# Mutating a minibinder against a Spirochaeta africana response regulator

The target is the response regulator containing a CheY-like receiver domain and an AraC-type DNA-binding domain from Spirochaeta africana.

Target sequence: MVTAMDKKQYSIMIVEDEPVTAMGLQTRLRILGHSVIGIAATGEEAFQLVRSEKPDLVLLDVSLAGRASGIDVAKRLSIQLPDTRFAFLTAADAADLHREIHDLDPVAVIRKPLIDDLYIEMEDGVLQL

Starting binder sequence: MTKSEKILKQLIKNFKEIMDKYGFSSLEEQKKEFKESLKSFPSISKEDKDKALEIFKKEYLGE

Predicted structure:
Amino acid sequence: MVTAMDKKQYSIMIVEDEPVTAMGLQTRLRILGHSVIGIAATGEEAFQLVRSEKPDLVLLDVSLAGRASGIDVAKRLSIQLPDTRFAFLTAADAADLHREIHDLDPVAVIRKPLIDDLYIEMEDGVLQL
Amino acid sequence: MTKSEKILKQLIKNFKEIMDKYGFSSLEEQKKEFKESLKSFPSISKEDKDKALEIFKKEYLGE
């Protein structure tokens, strides 16, 4: 039985510097009825986006290009966004990232590429990817 | 074809594959979603966004 909780719509920010990956994520989420507040290719872009709008969820690539790691970006975002949940995208073995990612209590750690359908359990519903 | 055009065509190809996977949207709805999706990319110039939309219309919508 599909409940109203299974149809919850979320607002999402995507932090991903590879444009084909980022657009793919956005397109999937929009088809499923969710809102994407923006795509940030850098930490600075992410910080600017959340100044005007607070998402329910941040999908964040751990392996952002440049000097700042995606984990460092997520740590700084979590200070500004106490009610926002985080899900991480990783191409690397999650073992090396285990401690720092756990401190952020993410709702999911997702290995790229996204081959299968994914379901992320939020406190008030389920987000399909 | 330029590097910019290659990236734009890859975006369009990936978008179309996703639309086909989920099995819905009229071509008009697909055009609308593609246009909205481009708005989220501050790193892609307005010129390249316009070009991508024109490529999408010509190659996938027959416009």

All structures, and all verdicts on how a mutation affects binding, come from computation rather than measurement.

## 1. Phe41Tyr

Under Phe41Tyr, predicted binding is essentially unaffected, so the starting design remains the incumbent, the best design so far. Phe41, in a binder loop, rests against the target's Pro19, Ala22, Met23 and Ile39. Tyrosine keeps all but Met23, suggesting that the ring still suits this nonpolar patch while the hydroxyl adds little.

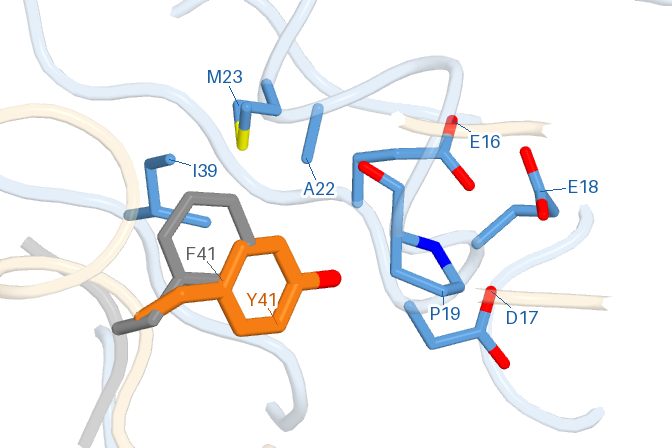
Phe41Tyr near target Pro19, Ala22, Met23 and Ile39, with the old side chain gray, the new one orange and target residues blue. Here and below, any dashes link polar atoms that lie close in one sampled model; the discussion ignores those that don't recur across predictions.

## 2. Leu11Asp

Carrying Leu11Asp, the binder is predicted to attach less firmly, and the incumbent stays. Leu11, in the binder's first helix, lies against the target's Pro19, Val20 and Met23. With aspartate, no reliable bound arrangement emerges, probably because these nonpolar neighbors cannot replace the water that a carboxylate sheds on burial.

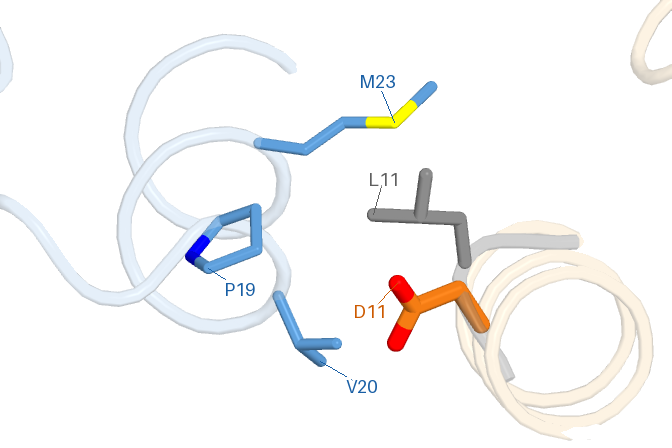
Leu11Asp laid onto the incumbent's pose, with target Pro19, Val20 and Met23.

## 3. Glu36Tyr

Should the binder carry Glu36Tyr, its predicted affinity holds steady, and the mutation is not kept. Glu36, in the binder's second helix, only grazes the target's Arg30. Tyrosine packs against that arginine, as aromatic rings often do, but the contact apparently gains little.

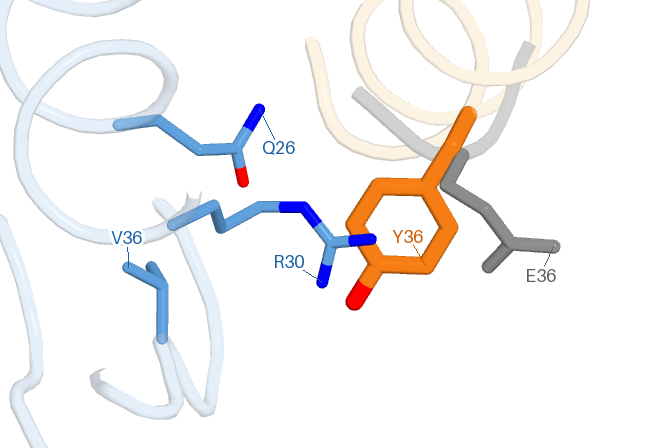
Glu36Tyr with target Gln26, Arg30 and Val36.

## 4. Ile18Phe and Ser40Thr

Under Ile18Phe and Ser40Thr, computed binding is about the same, and neither is retained. In the binder's first helix, Phe18 covers the target's Gly24, Thr27 and Arg28, as isoleucine does. In the second, Thr40 preserves serine's hydrogen bond to target Gln26 and contact with Ile39, adding packing on Gln26 and Gly38 and a backbone-to-backbone hydrogen bond with Ile39.

Elsewhere, binder Asn14 loses its hydrogen bond to the target's Val20 backbone, and binder Lys21 its salt bridge to target Asp117. Gains and losses may cancel.

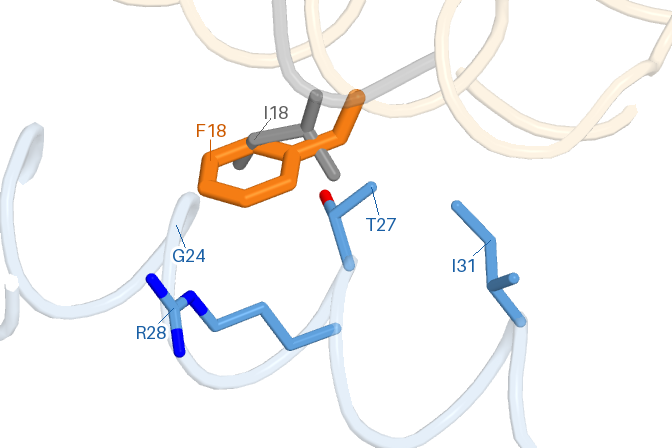
Ile18Phe with target Gly24, Thr27, Arg28 and Ile31.

## 5. Ser37Arg

Carrying Ser37Arg, the binder is expected to hold less firmly, leaving the incumbent in place. Ser37, in the binder's second helix, touches target Met23 and hydrogen bonds through its backbone to target Gln26. The arginine variant has no dependable placement on the target. A long, charged side chain plausibly obstructs this close approach.

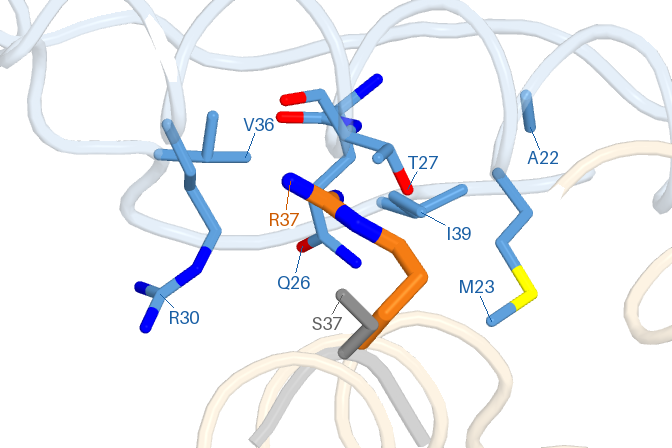
Ser37Arg laid onto the incumbent's pose, with target Met23, Gln26, Thr27 and Arg30.

## 6. Ser40Pro

With Ser40Pro, modelled affinity stays level, and serine is kept. Proline retains the contact with target Ile39 but gives up the hydrogen bond to target Gln26. That bond therefore seems to contribute little by itself.

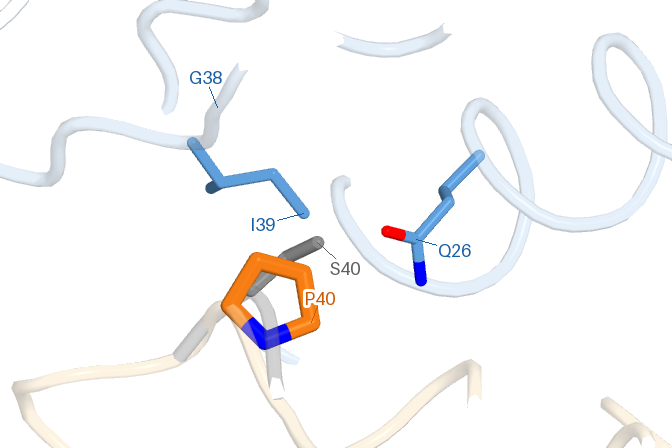
Ser40Pro with target Gln26, Gly38 and Ile39.

## 7. Leu11Glu

Under Leu11Glu, predicted binding is worse, and the incumbent stands. Leucine's fit against the target's Pro19, Val20 and Met23 gives way to an uncertain complex. Glutamate is longer than aspartate, but presumably brings the same unwelcome charge to this nonpolar surface.

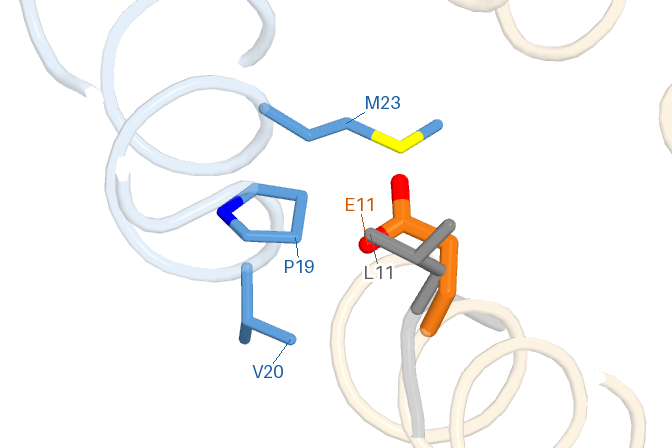
Leu11Glu laid onto the incumbent's pose, with target Pro19, Val20 and Met23.

## 8. Leu11Glu and Ser37Asp

Carrying Leu11Glu and Ser37Asp, the binder is predicted to attach less firmly, and both are discarded. Two residues that touch target Met23 become acidic, and the binder can no longer be placed reliably. Since Leu11Glu alone does this, the effect of Ser37Asp remains unknown.

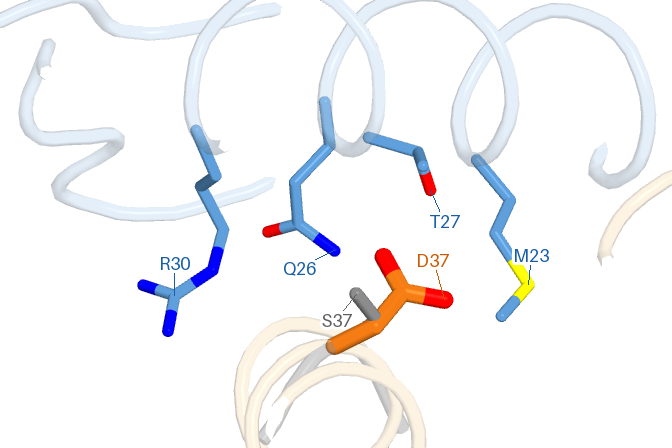
Ser37Asp laid onto the incumbent's pose, with target Met23, Gln26, Thr27 and Arg30.

## 9. Met19Gln and Phe41Tyr

Should the binder carry Met19Gln and Phe41Tyr, its expected affinity falls, so the incumbent remains. Met19, in the binder's first helix, ordinarily packs against target Ile31, but this variant yields no trustworthy complex. Because Phe41Tyr is tolerated alone, suspicion falls on glutamine's polar amide facing the isoleucine, although the combination could also matter.

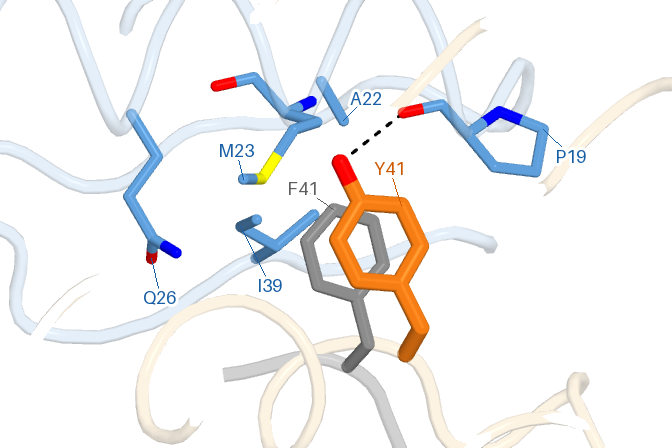
Phe41Tyr with target Pro19, Ala22, Met23, Gln26 and Ile39.

## 10. Ser40Asn

Under Ser40Asn, predicted binding is far better, and this variant becomes the incumbent. Asparagine keeps serine's hydrogen bond to target Gln26 and contact with Ile39. It adds packing on the target's Gly38, a hydrogen bond to the Val36 backbone and a backbone-to-backbone bond with Ile39. Binder Leu11 meanwhile loses contact with target Val20.

Threonine, tested alongside Ile18Phe, also reaches Gly38 and bonds to Ile39 without a net gain. The bond to Val36 is thus the likeliest distinction: asparagine's amide can both donate and accept hydrogen bonds, and extends farther toward the target's loop.

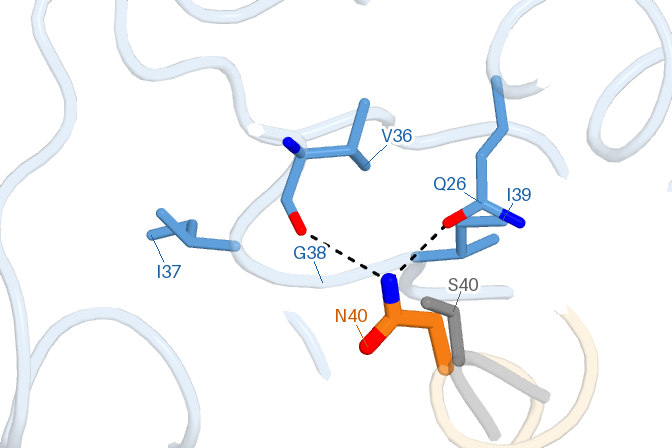
Ser40Asn with target Gln26, Val36, Gly38 and Ile39.

## 11. Leu11Ala

Carrying Leu11Ala, the binder is computed to attach less firmly than the new incumbent, so leucine stays. Leu11 now packs on target Met23, whereas alanine touches Val20 instead. No charge is introduced, which suggests that the position needs nonpolar bulk.

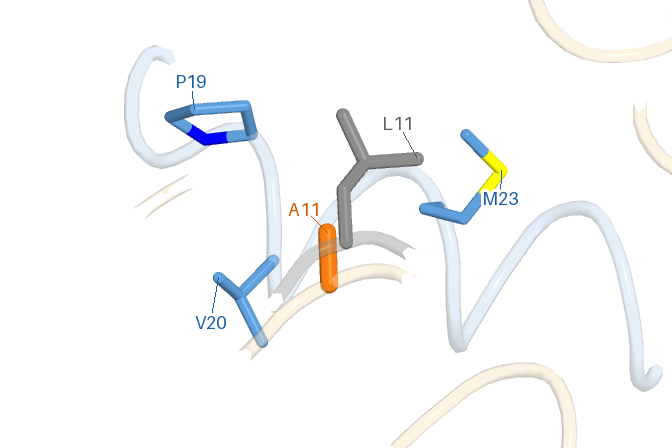
Leu11Ala with target Pro19, Val20 and Met23.

## 12. Glu36Lys and Leu38Phe

Should the binder carry Glu36Lys and Leu38Phe, its predicted affinity falls sharply, and neither is kept. Both lie in the binder's second helix. Lys36 packs against target Arg30, which glutamate only brushes, while Phe38 contacts target Met23 as leucine does. Binder Phe15 loses Met23, and binder Leu11 regains target Val20. Repulsion between positive charges or crowding around the methionine could be responsible, but this variant cannot separate them.

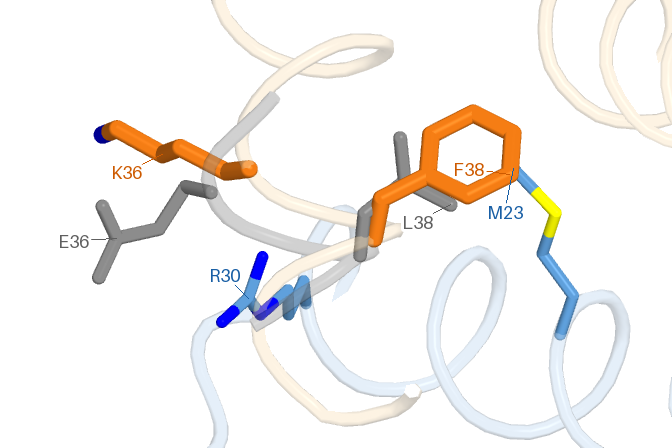
Glu36Lys and Leu38Phe with target Met23 and Arg30.

## 13. Ile12Val and Phe24Lys

Under Ile12Val and Phe24Lys, modelled binding is better, and both join Ser40Asn in the incumbent. Position 12 lies in the binder's first helix and position 24 in the following loop. Neither touches the target consistently in the previous incumbent or this variant, so contacts do not explain the gain, and neither mutation can be credited alone.

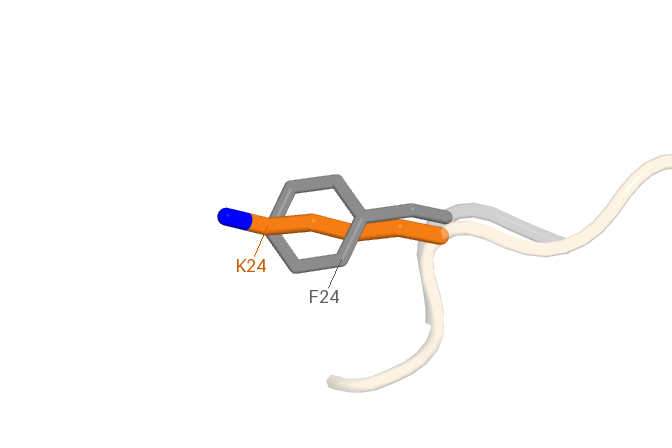
Phe24Lys, with no target residue close enough to be drawn.

## 14. Asn40Ser and Leu53Phe

Carrying Asn40Ser and Leu53Phe, the binder is predicted to attach far less firmly, and the incumbent is unchanged. Serine keeps the hydrogen bonds to target Gln26 and Ile39 but loses the one to Val36, along with packing on Gly38 and Ile39. Position 53, in the binder's third helix, has no lasting target contact as either residue. Given the earlier gain from Ser40Asn alone, its reversal is the probable cause, though Leu53Phe may contribute.

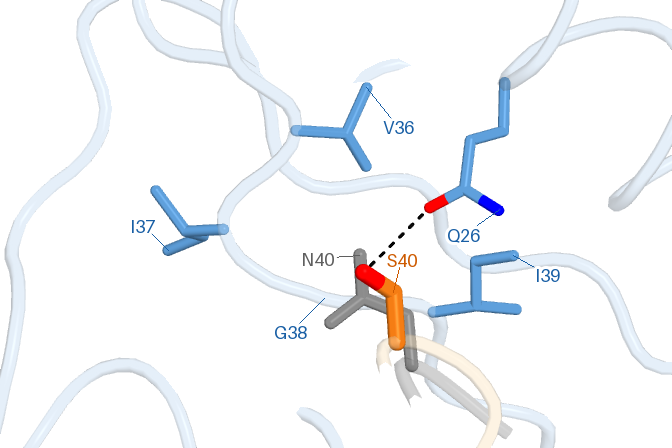
Asn40Ser with target Gln26, Val36, Gly38 and Ile39.

## 15. Ile7Arg and Ile44Ala

With Ile7Arg and Ile44Ala, expected affinity drops steeply, and both are set aside. Ile7, in the binder's first helix, skims target Pro19 and Val20, while Ile44, in a loop, skims Pro19. Arg7 packs on Pro19, Ala44 makes no consistent contact, and binder Asn40 gains packing on target Gln26. These small shifts hardly explain the loss. One or both isoleucines may support the binder's own fold.

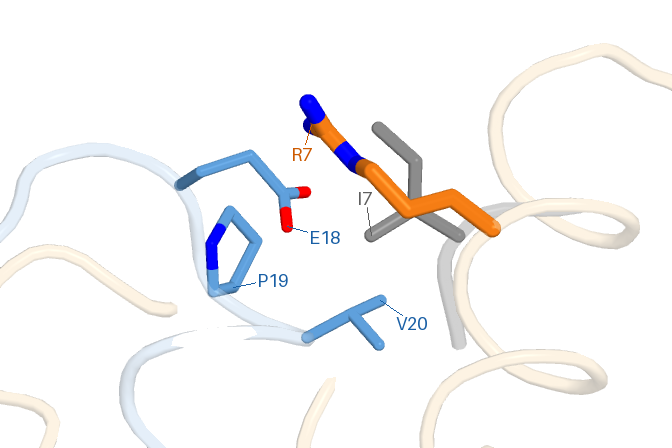
Ile7Arg with target Glu18, Pro19 and Val20.

## 16. Phe41Met

Under Phe41Met, predicted binding is about the same, and phenylalanine stays. Methionine retains target Pro19 and Met23 but loses Ala22 and Ile39. Binder Lys21 forms a salt bridge with target Asp117 while nearing the like-charged Arg28, and the packing of binder Phe15, Met19 and Asn40 shifts. A flexible hydrophobic chain appears able to stand in for the ring.

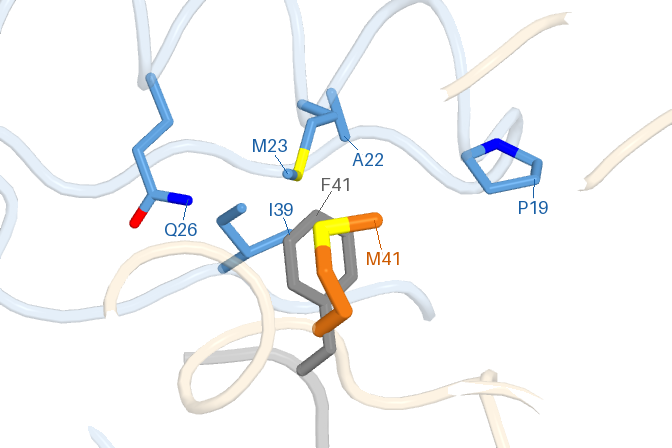
Phe41Met with target Pro19, Ala22, Met23, Gln26 and Ile39.

## 17. Leu38Asp

Carrying Leu38Asp, the binder is expected to attach far less firmly, so the incumbent holds. Leu38 packs against target Met23, and with aspartate no convincing complex appears. The likely cost is a charge placed in the hydrophobic cluster around that methionine.

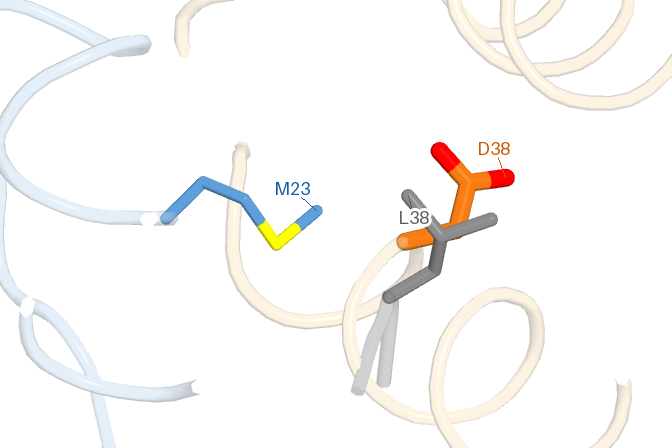
Leu38Asp with target Met23.

## 18. Pro42Ile

Should the binder carry Pro42Ile, its predicted affinity rises, and this variant becomes the incumbent. Pro42, in the loop after the binder's second helix, makes only glancing contact with target Ile39 and Glu45. Isoleucine packs against the target's Glu45 and Leu49 and forms a backbone-to-backbone hydrogen bond with Ile39. Binder Ser43 gains a hydrogen bond to target Glu45, while binder Tyr22 loses one to target Asp117.

Proline has no backbone NH to donate. Replacing it plausibly helps twice, by providing that donor and by extending a nonpolar side chain toward the target's Leu49.

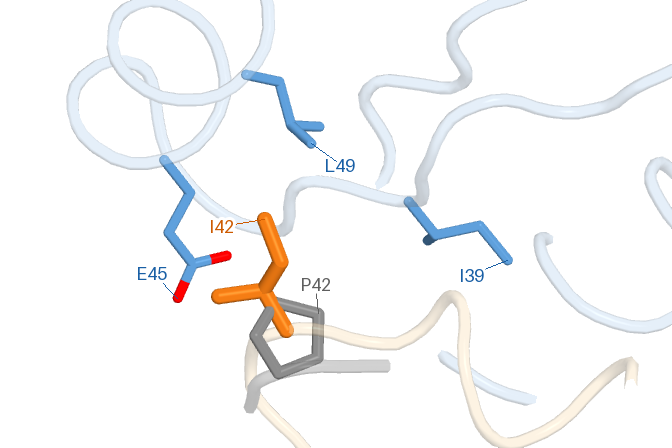
Pro42Ile with target Ile39, Glu45 and Leu49.

## 19. Leu11Glu and Lys21Asn

Under Leu11Glu and Lys21Asn, computed binding is far worse, and neither is adopted. Glu11 touches target Pro19 and Val20 but loses leucine's contact with Met23. Position 21, in the binder's first helix, makes no persistent contact before or after. Binder Ser43 loses its bond to target Glu45, while binder Gln10 and Asn40 gain packing on target Val20 and Gln26, respectively. Leu11Glu is the likelier cause, given its earlier effect alone.

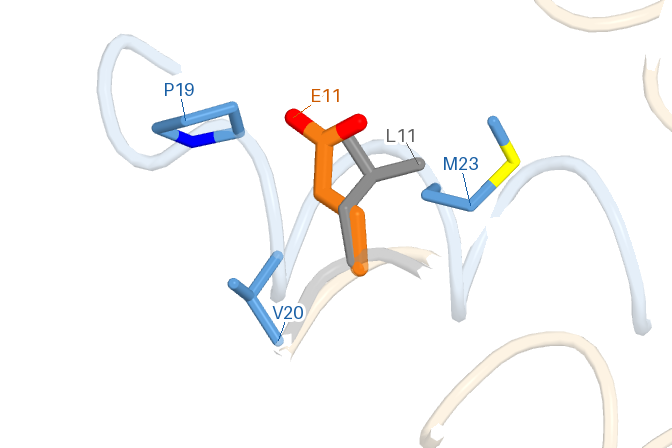
Leu11Glu with target Pro19, Val20 and Met23.

## The final design

The best design carries Ile12Val, Phe24Lys, Ser40Asn and Pro42Ile. It is predicted to bind far better than the starting design, with a confidently modelled interface.

Final binder sequence: MTKSEKILKQLVKNFKEIMDKYGKSSLEEQKKEFKESLKNFISISKEDKDKALEIFKKEYLGE

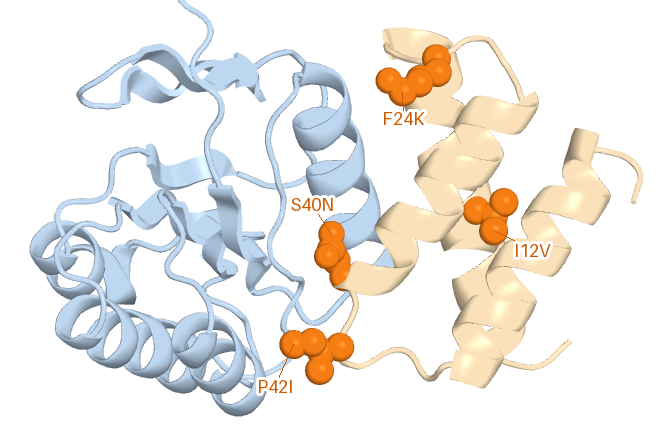
The final complex, with the target pale blue, the binder pale orange and side chains that differ from the start as orange spheres.

## What the target wants from a binder

The predictions favor hydrophobic packing around the target's Met23, supplied by binder Leu11, Phe15, Phe34, Leu38 and Phe41. Leucine is the best residue tried at 11 and 38, whereas 41 also accepts tyrosine or methionine. Binder Ile18, Met19 and Tyr22 extend this cover over target Thr27 and Ile31, and binder Glu33 pairs with target Arg30.

Along the target's loop from Val36 to Ile39, the predictions favor hydrogen bonds to the backbone. Asparagine at binder position 40 gives the largest predicted gain, bonding to Val36 and Ile39 as well as Gln26. Isoleucine at 42 offers a free backbone NH and a nonpolar side chain that reaches target Leu49.

The predictions disfavor acidic residues at binder positions 11 and 38, alanine at 11, and arginine in place of the small Ser37. With less certainty, because the mutations come in pairs, they also argue against glutamine at 19, against combining Lys36 with Phe38, and against replacing both Ile7 and Ile44.